# Nanobody design against a VOC domain-containing protein

The target is a VOC domain-containing protein from Betaproteobacteria.

Target sequence: MAKKIRSPLQGLCIFAKNVKQVSLFYQQALGLKVQASDKTHDLLVGQDHEVVVHAISKAYAQSIEIESPPKCRDDAAMKPTFVVDDLEVVRAAAKANGGYLKPMKQAWRIRGYVVLDGWDPEGNVVQFKQVDG

Starting nanobody, numbered sequentially rather than by an antibody scheme: QVKLEESGGGLVQAGGSLRLSCAASGSLSSISAIGWFRQAPGKEREFVADIDRNIGIPYYADSVKGRFTIYRDNYKNTVYLQMNSLKPEDTAVYYCNAEDLLNDADYWGQGTQVTVSS

In silico complex, binder last:
């Protein structure tokens, strides 16, 4: 049976100093599977989207300092948004890999979702939504 | 195979300018950055500047920041190093470097001599 090539509904490429750490955060937070991997990138795929986590040059990586725990980057022009089954899975992924998810008391509810902001291990802001139940 | 061909070196007086060129050819798909190192007599080869091939962001050694500018040609796989306000301390052989993170390798040009006279 021939496999039909299809485009994901949504794609995101994230440039990272530590590809493995950032990749593991998104794999665990979003339940994504690694479809391809090498020393420079992981291709993470889900049902309706993909995330590429890709290396940057050694010199540029050296210029970037990542705090522990990571600090949210100040001037992000974009905030990727993902629907998840359980926000506490995202929190666990953040704990395991160095990211952050804001406390549940800071959540807001809109259009049938419970919504929280967080950031990945390198401080890239991400919004996570759980269906309000 | 990656081939790197440098040009643009020469003799210049202090305060002058030179532009180095590095033309890259061959299998470049795994190359993460192209840039420049230099080696003065009796010293170790040191990083000067490079440009990330995916993001396009340049990075400079502190010793050249503000005086040197690295940039690339959109239509050619050529990277340029504009060197302004040259000092005798900039005298060195300048080597083009292509960084291959995938294969954990570096490719080098033959070097071009830059001599800055006082």
């Amino acid at each position: 049976m021939a496999k039909k090539i299809r485009s994901p509904l949504q794609g995101l490429c994230i440039f990272a100093k530590n590809v493995k750490q950032v990749s593991l955060f998104y794999q665990q937070a979003l339940g994504l599977k690694v479809q391809a991997s090498d020393k420079t990138h992981d291709l993470l795929v889900g049902q309706d989207h993909e995330v590429v986590v890709h290396a940057i040059s050694k010199a540029y990586a050296q210029s970037i300092e990542i705090e522990s725990p990571p600090k949210c980057r100040d001037d992000a022009a974009m905030k990727p948004t993902f629907v998840v089954d359980d926000l506490e899975v995202v929190r666990a992924a953040a704990k395991a890999n160095g990211g952050y998810l804001k406390p549940m008391k800071q959540a807001w509810r809109i259009r049938g979702y419970v919504v929280l902001d967080g950031w990945d291990p390198e401080g890239n802001v991400v919004q996570f939504k759980q269906v309000d139940g | 195979q990656v081939k790197l061909e440098e040009s643009g070196g020469g003799l210049v007086q202090a305060g002058g300018s030179l532009r180095l060129s590095c033309a890259a050819s061959g299998s470049l798909s795994s190359i993460s950055a192209i840039g420049w190192f230099r080696q003065a007599p009796g010293k170790e080869r040191e990083f000067v500047a490079d440009i990330d091939r995916n993001i396009g962001i340049p990075y400079y050694a502190d010793s050249v920041k503000g005086r040197f500018t690295i940039y690339r040609d959109n239509y050619k796989n050529t990277v340029y190093l504009q060197m302004n306000s040259l000092k005798p301390e900039d005298t060195a052989v300048y080597y083009c470097n292509a960084e291959d993170l995938l294969n954990d390798a570096d490719y080098w040009g033959q070097g071009t001599q830059v001599t800055v006279s006082s």

Every structure described here, and every gain, loss or tie in binding, is computed rather than measured.

## 1. Asp52Tyr and Ile57Tyr

All told, the Asp52Tyr/Ile57Tyr variant is predicted to bind more weakly than the starting design, which remains the parent sequence. Asp52 originally hydrogen-bonds to the backbone of target Ser57, and Ile57 rests against target Tyr60. With two tyrosines, the binder cannot be placed reliably. The rings may be too bulky, though neither is tested alone.

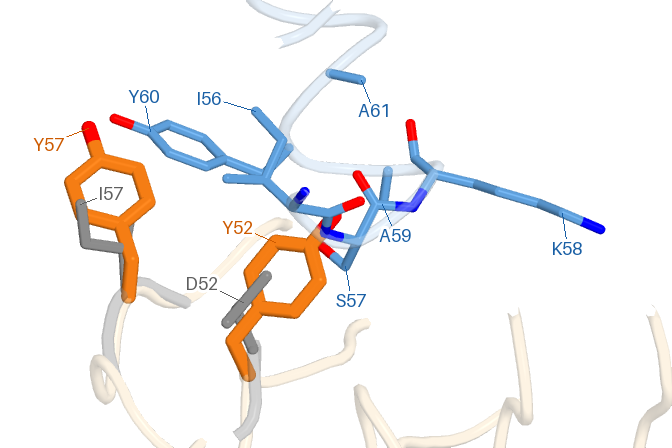
Asp52Tyr and Ile57Tyr overlaid on the parent pose near target Ser57 and Tyr60, with old side chains gray, new ones orange and target residues blue. Throughout, dashed lines are the polar contacts of just the one model drawn; the discussion ignores those that don't recur across predictions.

## 2. Asp50Gln and Glu99Tyr

Asp50Gln and Glu99Tyr on the binder: predicted binding is down against the parent sequence. Asp50 only grazes target Ser57 and Ala59, whereas Glu99 lies against target Lys58 and hydrogen-bonds to its backbone. Removing two acids near a lysine could be costly, but the variant gives no dependable pose to check this against.

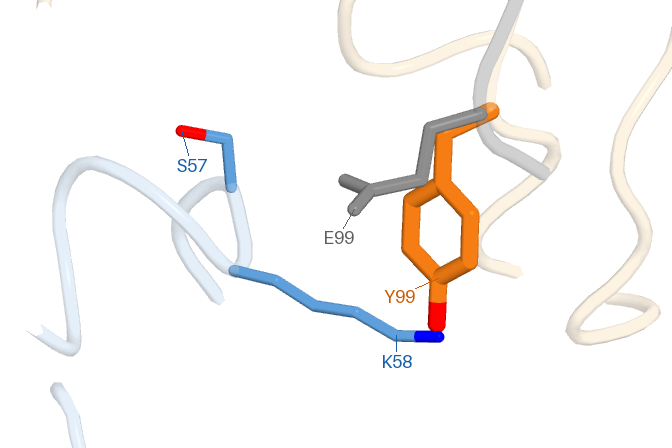
Glu99Tyr overlaid on the parent pose beside target Ser57 and Lys58.

## 3. Arg53Ile

With Arg53Ile, the modelled interface is likely better than that of the parent sequence, and the substitution is kept. Neither arginine nor isoleucine at this CDR2 position touches the target consistently, so the contacts do not explain the gain.

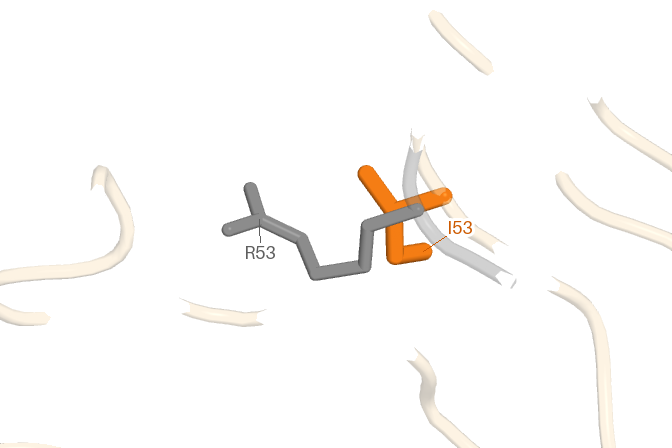
Arg53Ile, with no target residue near enough to draw.

## 4. Ile31Asn and Glu99Asp

Overall, the Ile31Asn/Glu99Asp variant is expected to bind far more weakly and is dropped. Ile31, in CDR1, has no steady partner, while Glu99, in CDR3, reaches the backbone of target Lys58. The shorter aspartate might miss that bond in the present orientation, but no trustworthy pose emerges and the two effects cannot be separated.

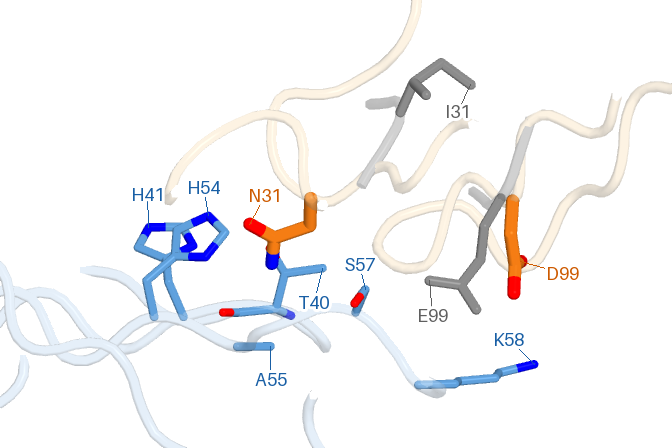
Ile31Asn and Glu99Asp overlaid on the parent pose near target Thr40 and Lys58.

## 5. Asp50Leu, Asp52Val and Asp104Trp

Asp50Leu, Asp52Val and Asp104Trp together: computed binding falls sharply, and the parent sequence stands. In the parent, Asp50 brushes target Ala59, Asp52 bonds to the backbone of target Ser57, and Asp104 forms a salt bridge with target Lys39. The hydrophobic replacements cannot reproduce those polar interactions, which may be why the variant finds no settled position.

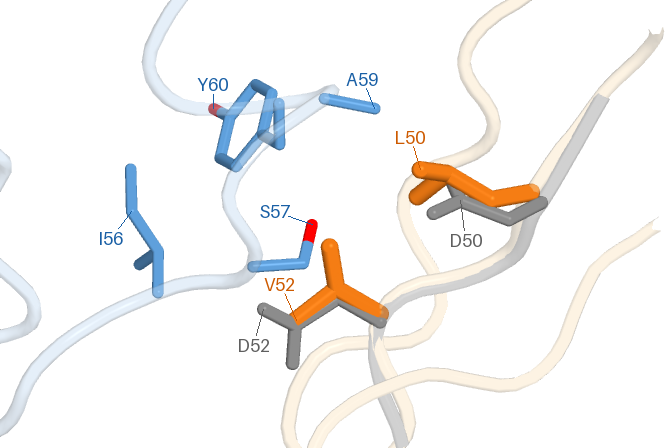
Asp50Leu and Asp52Val overlaid on the parent pose near target Ser57 and Ala59.

## 6. Asp52Met, Asn54Arg, Tyr59Phe and Glu99Asp

For Asp52Met, Asn54Arg, Tyr59Phe and Glu99Asp, the predicted interface is likely better than the parent's, and all four carry forward.

The binder shifts on the target. Met52 trades the hydrogen bond to target Ser57 for packing against target His54, Ile56 and Ser57. Phe59 lies on target Ile56, Ser57 and Tyr60, whereas the tyrosine met Ala59 and Ser63. Arg54 gives up the asparagine's contact with target Phe15 and just reaches Thr40. Asp99 still touches target Lys58, without the hydrogen bond.

In the framework, Phe37 gains contact with target Ala59, and Phe47 with target Tyr60 and Ser63. Binder Ile55 and Ile57 leave Tyr60, and Leu101 leaves target Lys58. A flexible methionine and a nonpolar ring plausibly suit the patch around target Ile56, but no single substitution can be credited.

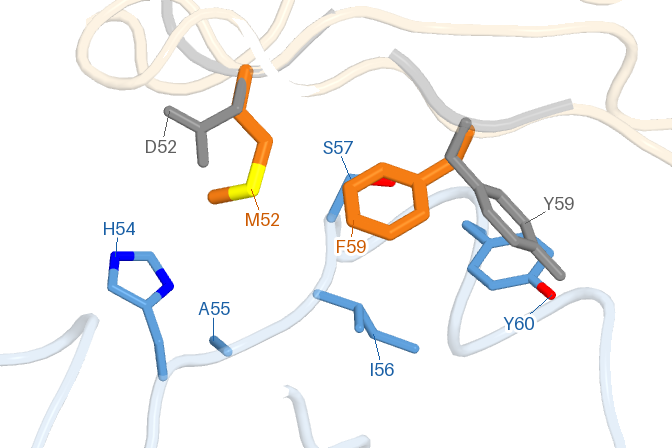
Asp52Met and Tyr59Phe near target His54, Ile56 and Tyr60, with the old binder overlaid on the new pose.

## 7. Leu101Tyr

On balance, the Leu101Tyr variant is predicted to bind about as well as the parent sequence, which is retained. Leu101 sits against target Lys39 and bonds to it through its own backbone. Tyrosine lacks that bond here but touches both Lys39 and Thr40, while binder Ile57 picks up target Phe15. These changes may cancel.

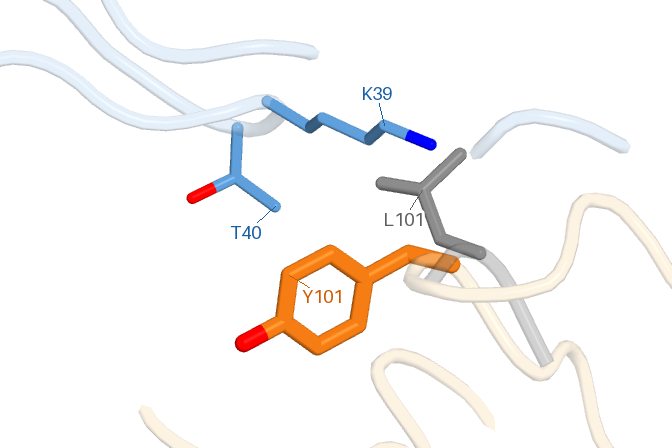
Leu101Tyr beside target Lys39 and Thr40.

## 8. Ile31Asn, Pro58Lys and Leu101Tyr

Ile31Asn, Pro58Lys and Leu101Tyr on the binder: predicted binding is up, giving a new parent sequence. Unlike isoleucine, Asn31 contacts target Thr40 and hydrogen-bonds to it. Tyr101 keeps the backbone bond to target Lys39, lies against target Thr40 and Lys58, and bonds to the latter's backbone. Binder Asp99 loses its packing on that lysine, Ile57 gains target Phe15, and binder position 58 has no stable contact before or after.

Since Leu101Tyr alone is neutral, the gain seems to need at least one companion. Ile31Asn and Glu99Asp, unfavorable together in variant 4, now coexist, suggesting that their surroundings matter.

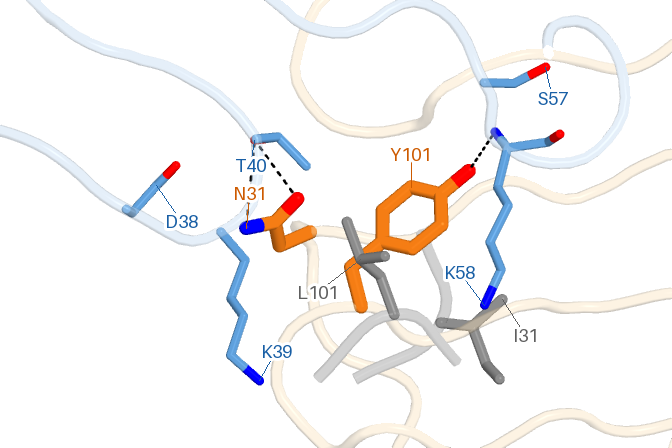
Ile31Asn and Leu101Tyr near target Lys39, Thr40 and Lys58.

## 9. Asn31Ile, Met52Asp, Phe59Tyr and Tyr101Leu

With Asn31Ile, Met52Asp, Phe59Tyr and Tyr101Leu, the computed interface is likely far worse than the parent's. These reversions remove the side chains that bond to target Thr40 and Lys58, along with both that cover target Ile56. No convincing pose remains, perhaps because the original residues suit the original orientation better than the shifted one.

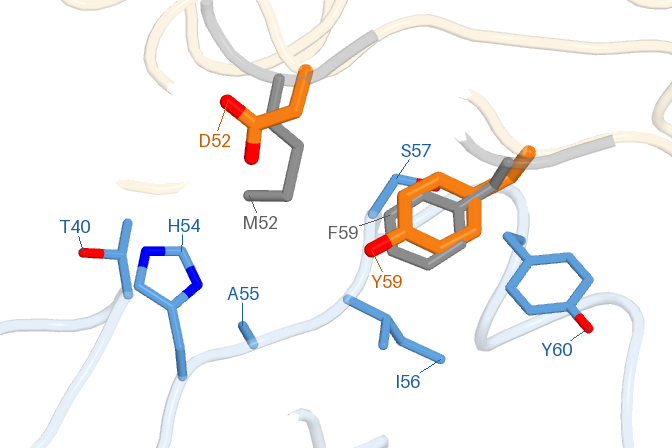
Met52Asp and Phe59Tyr near target His54, Ile56, Ser57 and Tyr60.

## 10. Arg54Lys and Asp99His

All told, the Arg54Lys/Asp99His variant is expected to bind much like the parent sequence and is not adopted. By now Arg54 forms a salt bridge with target Asp38 and a hydrogen bond with Thr40; lysine keeps only the bridge. His99 presses on target Lys58, which Asp99 merely skims.

Binder Asp106 gains a salt bridge to that lysine, while Tyr101 and Asp104 lose their bonds to target Lys39. Gains at one target lysine may offset losses at the other.

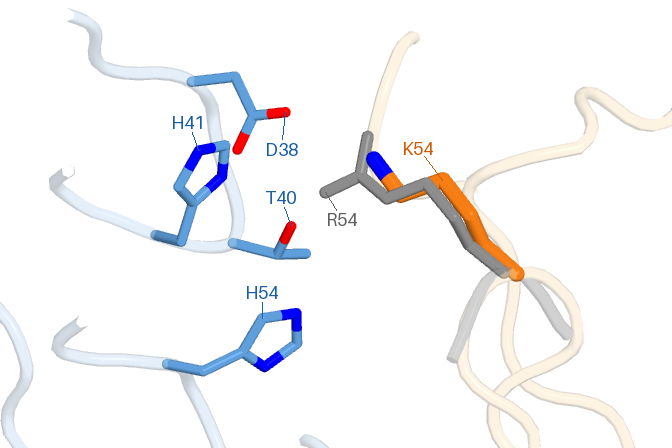
Arg54Lys near target Asp38 and Thr40.

## 11. Met52Leu, Asp99Ser and Tyr101Thr

Met52Leu, Asp99Ser and Tyr101Thr on the binder: modelled binding is down from the parent sequence. Leu52 retains target Ser57 but loses His54 and Ile56, and Thr101 touches only target Thr40. Ser99, like aspartate, hardly meets target Lys58. Binder Asn31 and Arg54 also lose their hydrogen bonds to Thr40, and Arg54 its bridge to target Asp38. Shorter side chains at 52 and 101 may loosen the neighboring polar network.

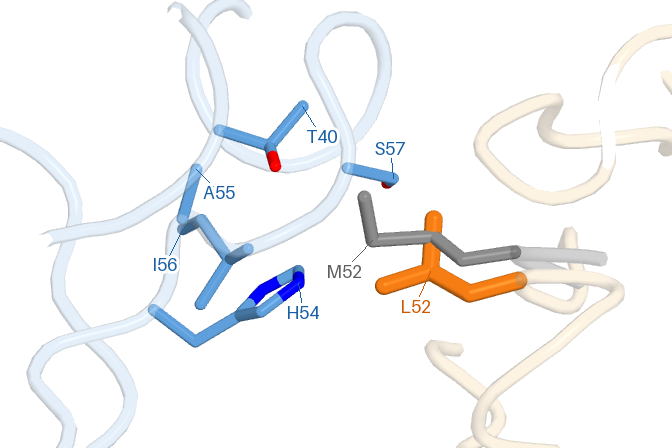
Met52Leu beside target His54, Ile56 and Ser57.

## 12. Asn31Met, Ile55Tyr, Tyr101Lys and Asp104Phe

For Asn31Met, Ile55Tyr, Tyr101Lys and Asp104Phe, the predicted interface is likely much poorer than the parent's. Asn31, Tyr101 and Asp104 hold the target loop at Lys39 and Thr40, while Ile55 nestles against target Phe15 and His54. The variant has no reliable placement. Lost polar bonds and a new positive charge near two target lysines are both possible causes.

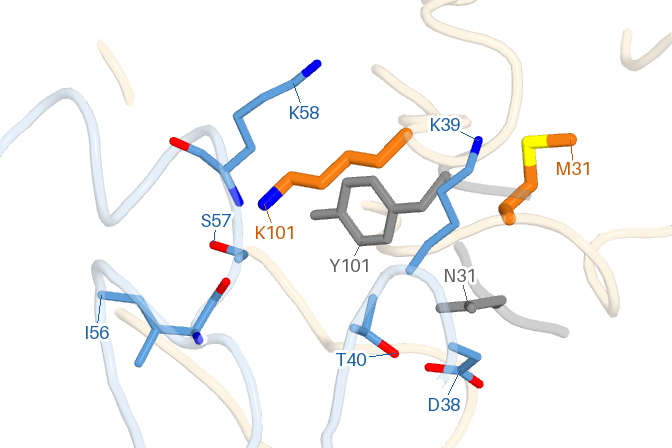
Asn31Met and Tyr101Lys overlaid on the parent pose near target Lys39, Thr40 and Lys58.

## 13. Ser30Glu and Leu102Asp

Overall, the Ser30Glu/Leu102Asp variant is predicted to bind more strongly and becomes the parent sequence. Binder position 30 has no lasting contact with either side chain, and position 102 only grazes target Lys39 in both designs. Added negative charge may complement the target's lysines at a distance, but direct contacts do not account for the gain.

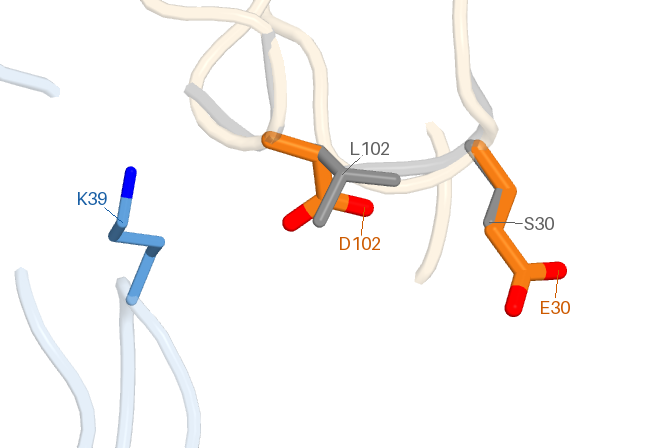
Ser30Glu and Leu102Asp, shown with target Lys39.

## 14. Asp102Phe

Asp102Phe on the binder: predicted binding is far below that of the parent sequence. Both residues scarcely reach target Lys39, yet Asn31 loses its hydrogen bond to target Thr40, and Tyr101 its backbone bond to Lys39. The cost seems indirect, perhaps arising from the lost charge or from a bulky ring disturbing CDR3.

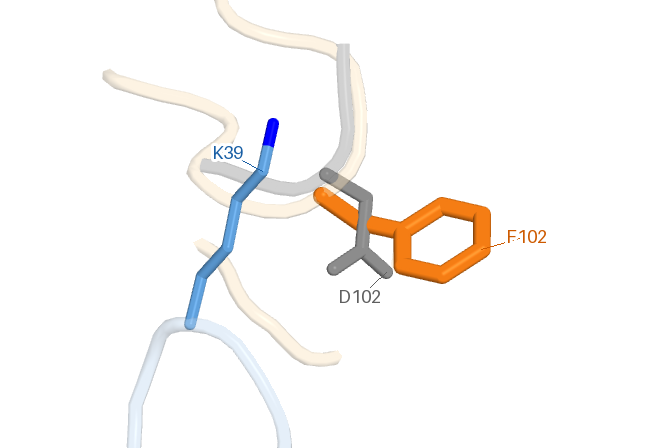
Asp102Phe beside target Lys39.

## 15. Met52Tyr, Arg54Leu and Phe59Asp

With Met52Tyr, Arg54Leu and Phe59Asp, the modelled interface is likely far worse than the parent's, with no clear pose. Leucine cannot replace the arginine's bonds to target Asp38 and Thr40. Aspartate brings a charge where Phe59 covers target Ile56 and Tyr60, and tyrosine may fit poorly where Met52 meets target His54 and Ile56. Any of these could contribute.

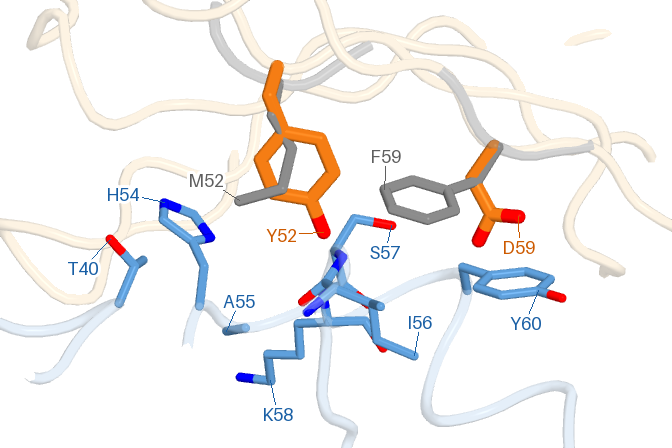
Met52Tyr and Phe59Asp overlaid on the parent pose near target His54, Ile56 and Tyr60.

## 16. Asp104Glu

On balance, the Asp104Glu variant is computed to bind about the same, so the parent sequence stays. Either acid forms the salt bridge with target Lys39, suggesting that length matters little here. Binder Asp99 gains a bridge to target Lys58, while Tyr101 loses its backbone bond to Lys39.

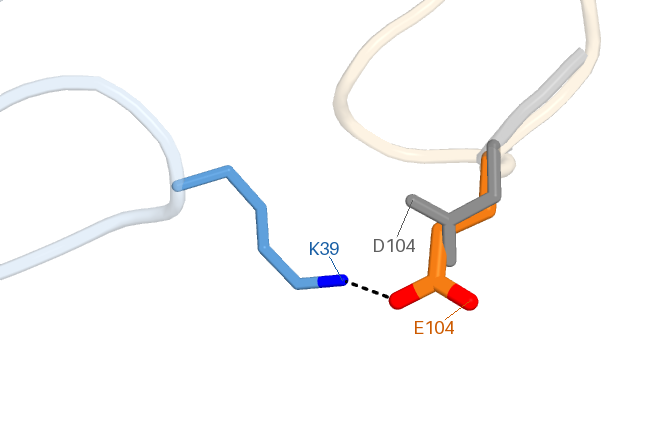
Asp104Glu beside target Lys39.

## 17. Tyr101Gln and Asp104Glu

For Tyr101Gln with Asp104Glu, the predicted interface is likely worse than that of the parent sequence. Glu104 preserves the bridge to target Lys39, but Gln101 only brushes target Lys39, Thr40 and Lys58, without the tyrosine's packing or hydrogen bonds. Because Asp104Glu alone is neutral, losing the tyrosine is the probable cause.

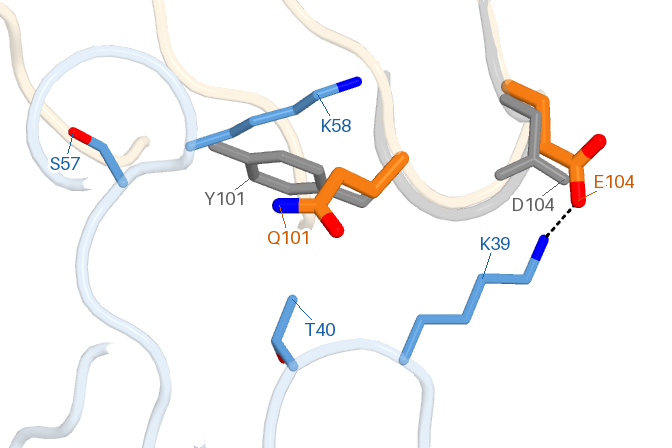
Tyr101Gln and Asp104Glu near target Lys39, Thr40 and Lys58.

## What the predictions favor

The best design overall is variant 13: QVKLEESGGGLVQAGGSLRLSCAASGSLSENSAIGWFRQAPGKEREFVADIMIRIGIKFYADSVKGRFTIYRDNYKNTVYLQMNSLKPEDTAVYYCNADDYDNDADYWGQGTQVTVSS

It carries Ser30Glu, Ile31Asn, Asp52Met, Arg53Ile, Asn54Arg, Pro58Lys, Tyr59Phe, Glu99Asp, Leu101Tyr and Leu102Asp. Its interface is confidently modelled, and its predicted binding is far better than the starting design's.

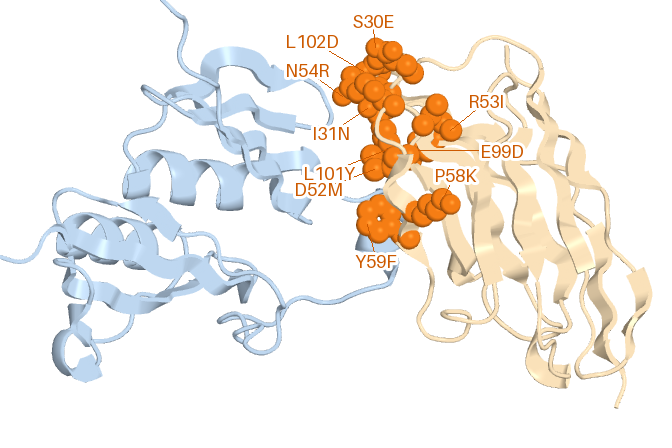
The final complex, with the target pale blue, the binder pale orange and side chains that differ from the start as orange spheres.

The predictions favor nonpolar packing over target Phe15 and the stretch from His54 to Tyr60. The binder supplies it with a flexible methionine at 52, phenylalanine at 59, isoleucines at 55 and 57, and framework Phe37 and Phe47. Asp50 adds a hydrogen bond to target Ser57.

Around target Asp38, Lys39 and Thr40, they favor polar partners: asparagine at binder position 31, a positive side chain at 54, either acid at 104, and a tyrosine at 101 that also reaches target Lys58. Isoleucine at 53 and the pair of acids at 30 and 102 help despite little or no contact.

The clearest things to avoid are phenylalanine at 102 and glutamine at 101. Tyrosine at 52, aspartate at 59 and hydrophobic residues at 54 or 104 also accompany weaker predicted binding, although each is seen only alongside other substitutions.